# Fitting a minibinder to NADH-quinone oxidoreductase subunit C

A tryptophan sits on a helix of bacterial NADH-quinone oxidoreductase subunit C, offering a broad aromatic face and a ring NH that can donate a hydrogen bond. Around it lie charged side chains and a run of hydrophobic loop residues. This is the site approached by our 63-residue minibinder.

The target sequence: MKPEEIYEVLTKQFSENVLNFDTELAGDPSIHVTPSAIADVCQYLAETDSLAFDSLMCLSGLDLNANDEEFAVVYHIHSMRHRHSVVIKALIPKTNPHLPSVSHIWKTADWHEREAYDLYGIFFEGHNDLRRILLPDDWEGYPLRKDYKEPEFYRGMRVPY

The starting binder: DYRILVLEALKNGRLIEFDYDEEDDILRRVFLVKYKGKNYRVIIIMGTVGDEPQAFIDVEEVN

Backbone model:
């Protein structure tokens, strides 16, 4: 099933919570959904036999140059059964960035969400142990945000690697 | 410093290997990234030791 056909299926199922089909991003086209619906959309994508999205390959933040106040949270998902892929995105505010966890759908999401929390400061509601994993607990700031300043403040601090 | 290469890999790298061990709950990823004119394989392994989630990072310069 192609991304545009998946978009049509999701629009029928989730109506106003599927906002558009975005082909303007560099790379793959994406299906834009409201943040509050992300878990329900992902659950449907995983459970529906014709879709059978069983693999979360990537979860990342994206700082859009046209939007200084929001992150895109981007999910690259794949079906091993059907050998098709889709990109889902949601926009969340940079000030108090949060949306529902999908860790109940894909176990790898536990790890992906810890990583995104660590590097972007995105809080995943319902994650059972959301804490830093790549950076030290006392690291200041979120290094993958566009406006992050390189740490001059790490003098005297041991780096994990 | 591997930390800079890890951040570059996650920001701009290309995922070339993906392996999830469901039995042990271990996620292994390998990224290919170019940094300061050189190519690197950045290996990131996430798993639990005791009750503590941990990451192991390894970096290899490639041709």
């Amino acid at each position: 099933m192609k991304p545009e056909e998946i978009y049509e299926v999701l629009t029928k199922q989730f109506s106003e919570n599927v906002l558009n089909f975005d082909t303007e991003l560099a790379g793959d086209p994406s299906i834009h959904v409201t943040p509050s619906a992300i878990a329900d959309v992902c659950q449907y994508l995983a459970e529906t036999d014709s879709l059978a999205f069983d693999s979360l390959m990537c979860l990342s933040g994206l700082d859009l140059n046209a939007n200084d106040e929001e992150f895109a949270v981007v999910y690259h998902i794949h079906s091993m059964r059907h050998r098709h892929s889709v990109v889902i995105k949601a926009l969340i505010p940079k000030t108090n960035p949060h949306l529902p966890s999908v860790s109940h759908i894909w176990k790898t999401a536990d790890w992906h969400e810890r990583e995104a929390y660590d590097l972007y400061g995105i809080f995943f509601e319902g994650h059972n142990d959301l804490r830093r994993i790549l950076l030290p607990d006392d690291w200041e700031g979120y290094p993958l945000r566009k406006d992050y300043k390189e740490p001059e403040f790490y003098r005297g601090m041991r780096v994990p690697y | 410093d591997y930390r800079i290469l890890v951040l570059e890999a996650l920001k701009n790298g290309r995922l070339i290997e993906f392996d999830y061990d469901e039995e042990d709950d271990i996620l292994r990823r390998v990224f290919l990234v170019k940094y300061k004119g050189k190519n690197y394989r950045v290996i990131i392994i996430m798993g639990t030791v005791g009750d503590e989630p941990q990451a192991f990072i390894d970096v290899e310069e490639v041709n």

The tryptophan is the target's W111. In the starting model, the binder's strands cover it and its neighbors, while the binder's first helix lies against the target's E115, L119, P143 and L144. Each variant makes one replacement in the running best and is compared with it. Every structure and every effect on binding here comes from computation, not from experiment.

## 1. Is predicted binding improved by D1S?

It appears so, and D1S is carried forward. The binder's first residue sits in a loop, and neither aspartate nor serine holds a steady contact with the target. The replacement removes a negative charge from the end of the chain, but the contacts do not explain the gain.

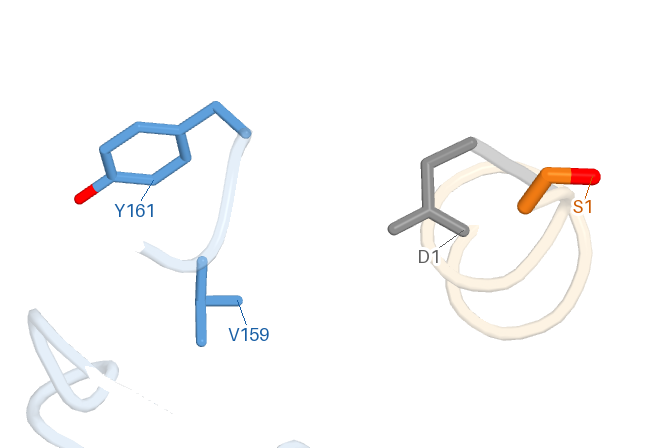
D1S and the target's V159 and Y161, with the old side chain in gray, the new one in orange and target residues in blue. Throughout, dashed lines are the polar contacts of just the one model drawn; some don't hold up in repeat predictions, and the text doesn't count them.

## 2. If we make Y20F, do we lose predicted affinity?

Yes, it falls. Y20, on the binder's first strand, rests against the target's K107 and T108. Phenylalanine keeps T108 but trades K107 for the target's M57, and the pose shifts. The binder's L7 picks up the target's W139, while its R3, L10 and P53 lose the target's W139, E115 and R114, respectively. Only a hydroxyl has been removed, so that polar tip may help seat the ring, although no hydrogen bond to the target is seen.

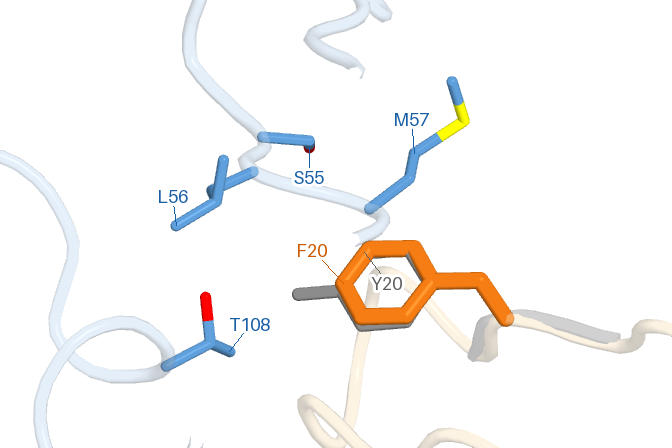
Y20F near the target's M57 and T108, with the old binder laid onto the new pose.

## 3. In predicted binding, is K11F an improvement or a regression over the running best?

A regression. K11, on the binder's first helix, leans on the target's L144, and phenylalanine does the same without finding another partner. Elsewhere, contact with the target's I133 passes from the binder's A55 to its P53. Lysine can lend its carbon chain to a leucine while keeping its charge in water, which may suit this spot better than a ring does.

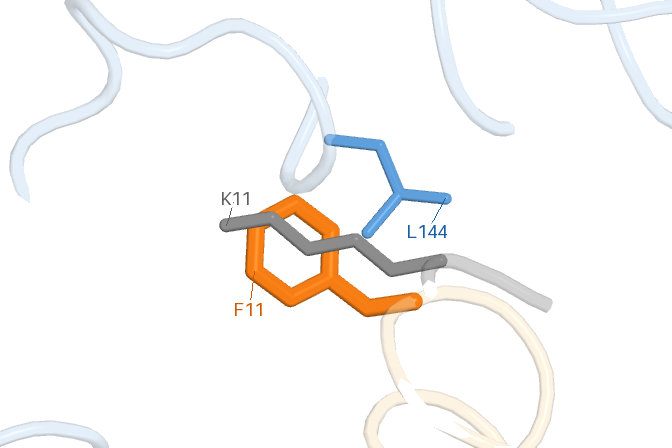
K11F beside the target's L144.

## 4. Is G47A predicted to be harmful or helpful?

Helpful, apparently, and it joins D1S in the running best. Position 47, on the binder's third strand, only grazes the target's W111 as either glycine or alanine, so no new contact accounts for the result. Glycine leaves a backbone very flexible, and alanine may steady the strand next to the binder's M46, which sits squarely in the interface.

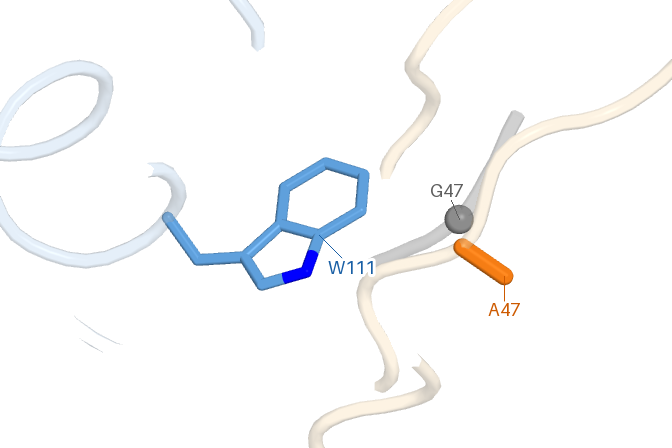
G47A near the target's W111.

## 5. Does L15I improve modelled binding?

It appears not; binding is predicted to worsen sharply. Leucine and isoleucine at this position on the binder's first strand both just brush the target's M57, so the contacts leave the drop unexplained. The two are isomers, but isoleucine branches closer to the backbone and might fit less well within the binder itself.

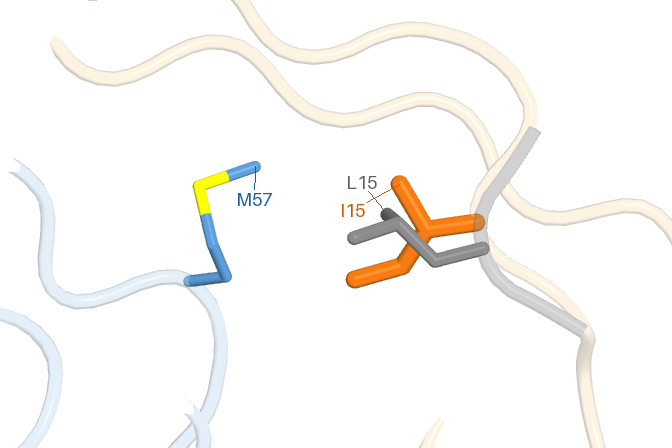
L15I near the target's M57.

## 6. If we make D25F, does the model lose affinity?

Yes, predicted affinity falls a long way. D25, on the binder's second strand, both touches the target's W111 and hydrogen-bonds to it. Phenylalanine lies against the target's W111 and K107, but its ring cannot replace that bond. The binder's Y20 also loses the target's K107, and its P53 loses R131, while its R3 gains P136. A polar partner for the tryptophan seems to be worth more here than extra hydrophobic surface.

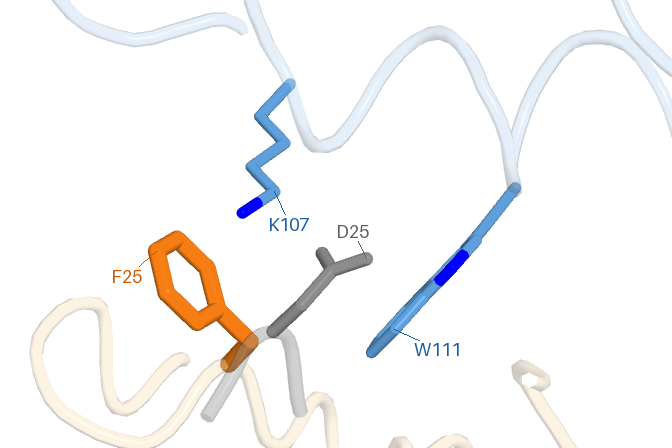
D25F with the target's K107 and W111.

## 7. Is Y20M a predicted improvement or a regression over the running best?

A large regression. Methionine keeps tyrosine's contact with the target's T108 but reaches the target's S55 in place of K107. The binder's D25 loses its hydrogen bond to the target's W111, and the binder's M46 and P53 part from the target's E115 and R114. A flexible chain may be unable to brace this edge of the interface as the flat, rigid tyrosine does.

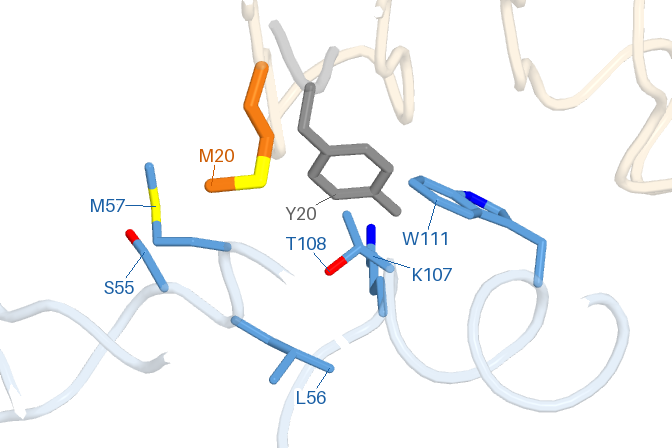
Y20M among the target's S55, K107, T108 and W111.

## 8. Is P53Y harmful or helpful in the model?

Very harmful, apparently. P53, on the binder's fourth strand, nestles against the target's W111, R114 and R131. With tyrosine there, the model cannot place the binder with confidence, so there are no new contacts to read. Proline is compact and restrains the backbone, and a bulky aromatic may overfill the space, disturb the local shape, or both.

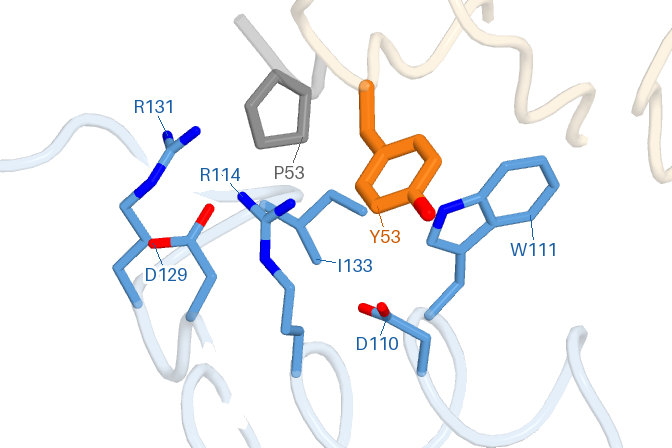
P53Y with the target's W111, R114, R131 and I133.

## 9. Is this binder's predicted affinity improved by Y20K?

It appears not; the prediction is far worse. Tyrosine's seat against the target's K107 and T108 gives way to a complex with no reliable pose. Lysine lacks the ring and would bring a positive charge close to the target's own lysine, either of which could contribute.

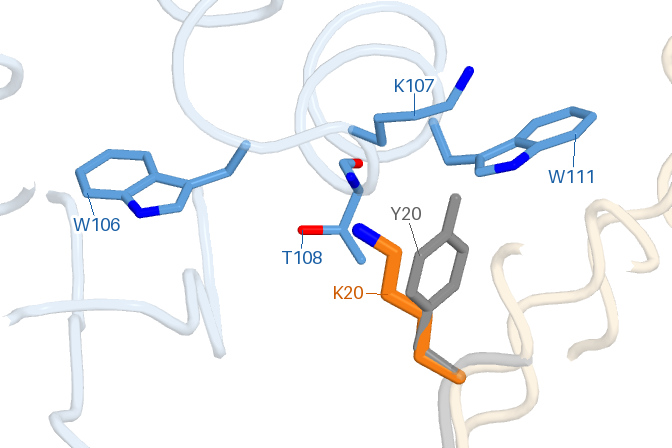
Y20K near the target's K107 and T108, with the variant laid onto the earlier design's pose.

## 10. If we make M46Y, do we lose predicted affinity?

No, we gain it, and M46Y is kept alongside D1S and G47A. M46, on the binder's third strand, lies among the target's W111, E115, I133 and L134. Tyrosine holds all of these and adds a hydrogen bond to E115, and the binder's V6 now meets the target's L134 too. The likely advantage is a match to a mixed surface, with a ring for the hydrophobic residues and a hydroxyl for the glutamate.

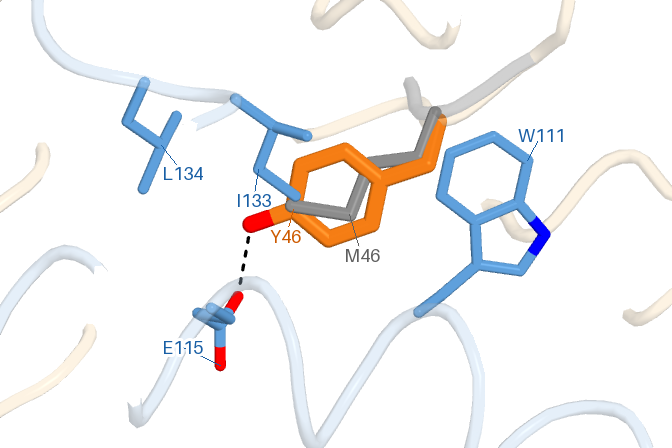
M46Y among the target's W111, E115, I133 and L134.

## 11. In modelled binding, is Q54R an improvement or a regression?

Neither; it performs on par with the running best, which keeps its glutamine. Q54, on the binder's fourth strand, makes only glancing contact with the target's W111. Arginine skims both W111 and the target's I133, and its positive charge finds no salt bridge across the interface.

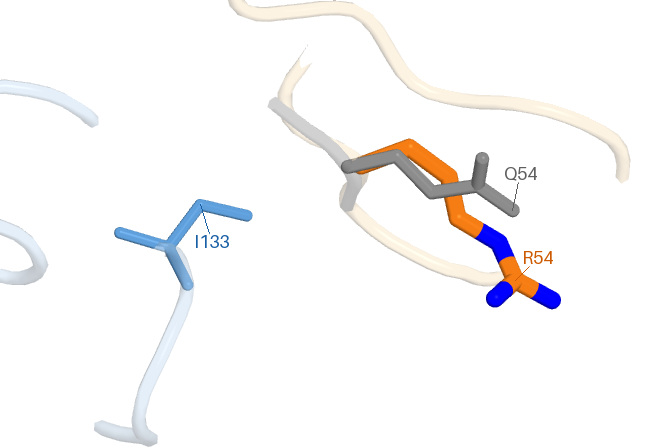
Q54R near the target's I133.

## 12. Is D25L predicted to be harmful or helpful?

Harmful, apparently, and by a wide margin. Leucine has roughly aspartate's shape, but it makes no hydrogen bond and hardly reaches the target's W111. The binder's L27 gains the target's T108, while its Y20 loses K107 and its P53 loses R114 and R131. Two quite different hydrophobic side chains have now fared badly here, which points to the shared loss of aspartate's polar group.

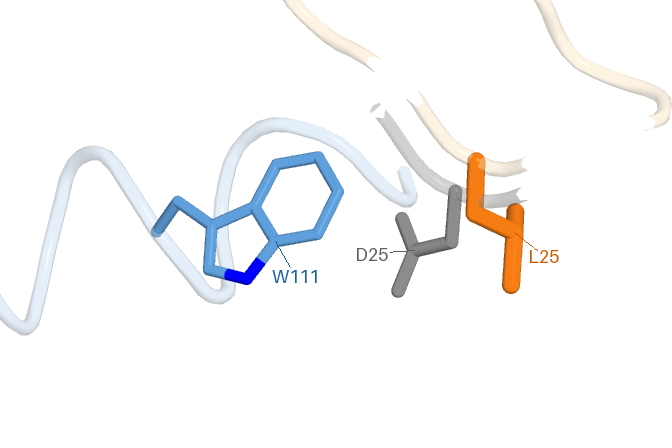
D25L beside the target's W111.

## 13. Is predicted binding improved by Y46H?

It appears not; binding worsens in the model. Histidine keeps the hydrogen bond to the target's E115 and still lies against W111 and I133, but the smaller ring lets go of L134. Methionine reached L134 without the bond, and histidine makes the bond without L134. Tyrosine probably outdoes each because it does both.

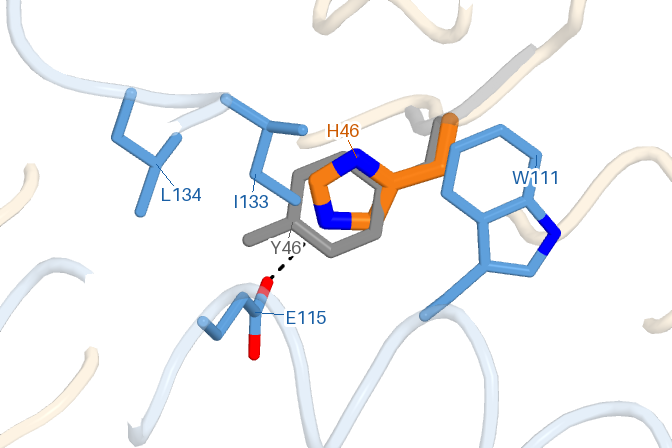
Y46H with the target's W111, E115, I133 and L134.

## 14. If we make Y20T, is predicted affinity lost?

Yes, a great deal of it. Threonine has a hydroxyl, but on a short side chain that loses the target's K107 and scarcely meets T108. The binder's R3, D25 and L27 pick up the target's L135, K107 and H112, respectively, while its P53 loses R131. Taken with the phenylalanine, methionine and lysine variants, this suggests that the position needs the ring and its polar tip together.

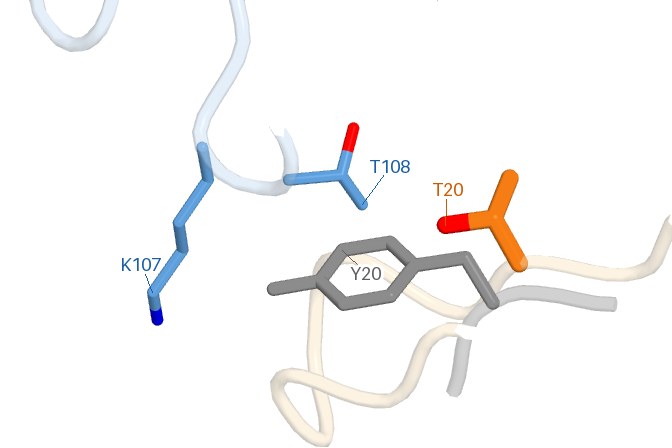
Y20T near the target's K107 and T108.

## 15. Is F18L an improvement or a regression in predicted binding?

Neither; it is level with the running best, and F18 stays. On the binder's first strand, phenylalanine and leucine both sit against the target's M57, so this hydrophobic contact does not seem to need a ring. The binder's R3, D25 and L27 gain the same partners as in Y20T, a reminder that added contacts need not improve a prediction.

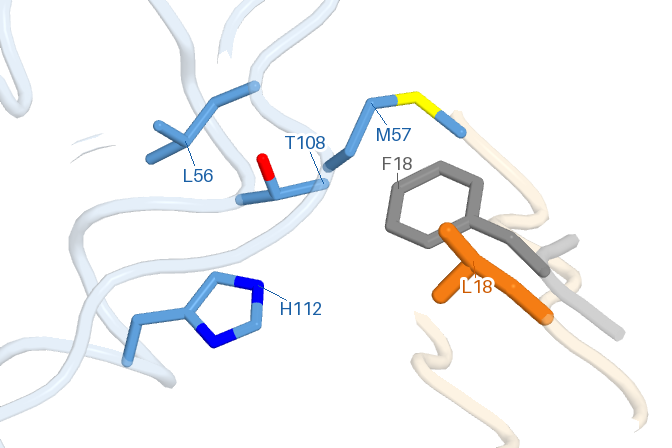
F18L near the target's L56, M57, T108 and H112.

## 16. Is Q54E harmful or helpful to modelled binding?

Neither, apparently, and it is not adopted. Where glutamine grazes the target's W111, glutamate grazes both W111 and I133, just as arginine did. Positive, neutral and negative side chains all perform alike, so this position on the fringe of the interface seems indifferent to charge.

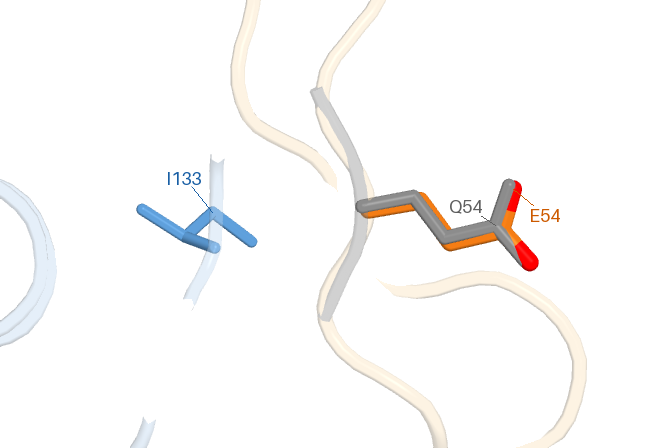
Q54E near the target's I133.

## 17. Is this binder improved by F18V?

It appears not; predicted binding is about the same, and F18 again stays. The shorter valine makes only faint contact with the target's M57. The binder's D25 and L27 gain the target's K107 and H112, while its L7 loses L119. Either these shifts balance out, or close contact between position 18 and M57 contributes little.

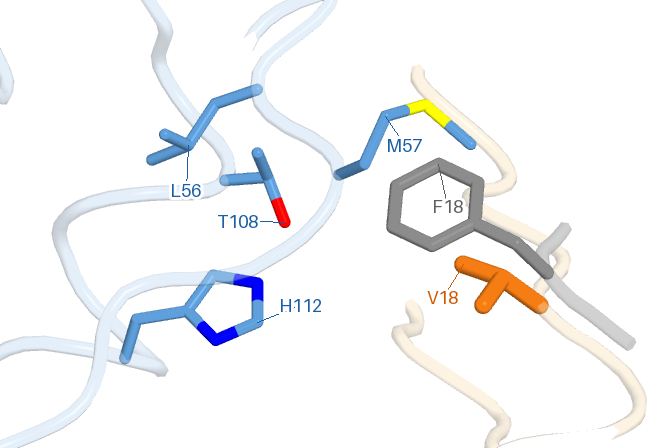
F18V near the target's L56, M57, T108 and H112.

## 18. If we make Y2A, do we lose predicted affinity?

No, it is kept, though with no gain the running best retains Y2. Neither tyrosine nor alanine at the start of the binder's first helix has a lasting contact with the target. The neighboring R3 picks up the target's L135, to no evident effect. Unlike the tyrosines at binder positions 20 and 46, this one appears dispensable.

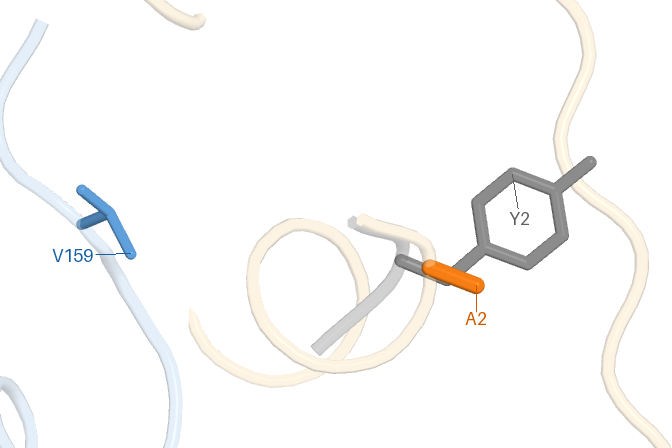
Y2A with the target's V159.

## What this target wants from a binder

The best design overall is D1S/M46Y/G47A. It is predicted to bind far better than the start, with a confidently modelled interface.

Its sequence: SYRILVLEALKNGRLIEFDYDEEDDILRRVFLVKYKGKNYRVIIIYATVGDEPQAFIDVEEVN

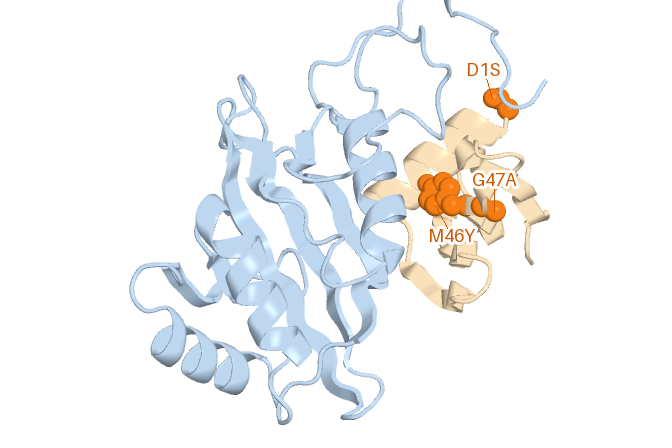
The whole final complex, with the target in pale blue, the binder in pale orange and the side chains that differ from the start as orange spheres.

The predictions favor a binder that surrounds the target's W111 with a mix of hydrophobic and polar groups. Binder position 46 does best with tyrosine, which spans the target's W111, I133 and L134 and hydrogen-bonds to E115. Position 25 favors aspartate, a hydrogen-bond partner for W111. Position 53 favors the compact proline against the target's W111, R114 and R131, and position 20 favors tyrosine against K107 and T108.

Around these, the binder's R29 and E52 form salt bridges with the target's E115 and R131. Its L27 lies against W111, and its V6, L7, L10 and A55 cover hydrophobic residues of the target, including L119, I133, L134 and L144. None of these was varied, so their importance is inferred from the structure alone.

The predictions also favor serine at binder position 1 and alanine at 47, for reasons the contacts do not reveal, and they tolerate the replacements tried at 2, 18 and 54. They argue against hydrophobic side chains at 25, a bulky ring at 53, histidine at 46, phenylalanine at 11, isoleucine at 15 and every substitute tried for Y20.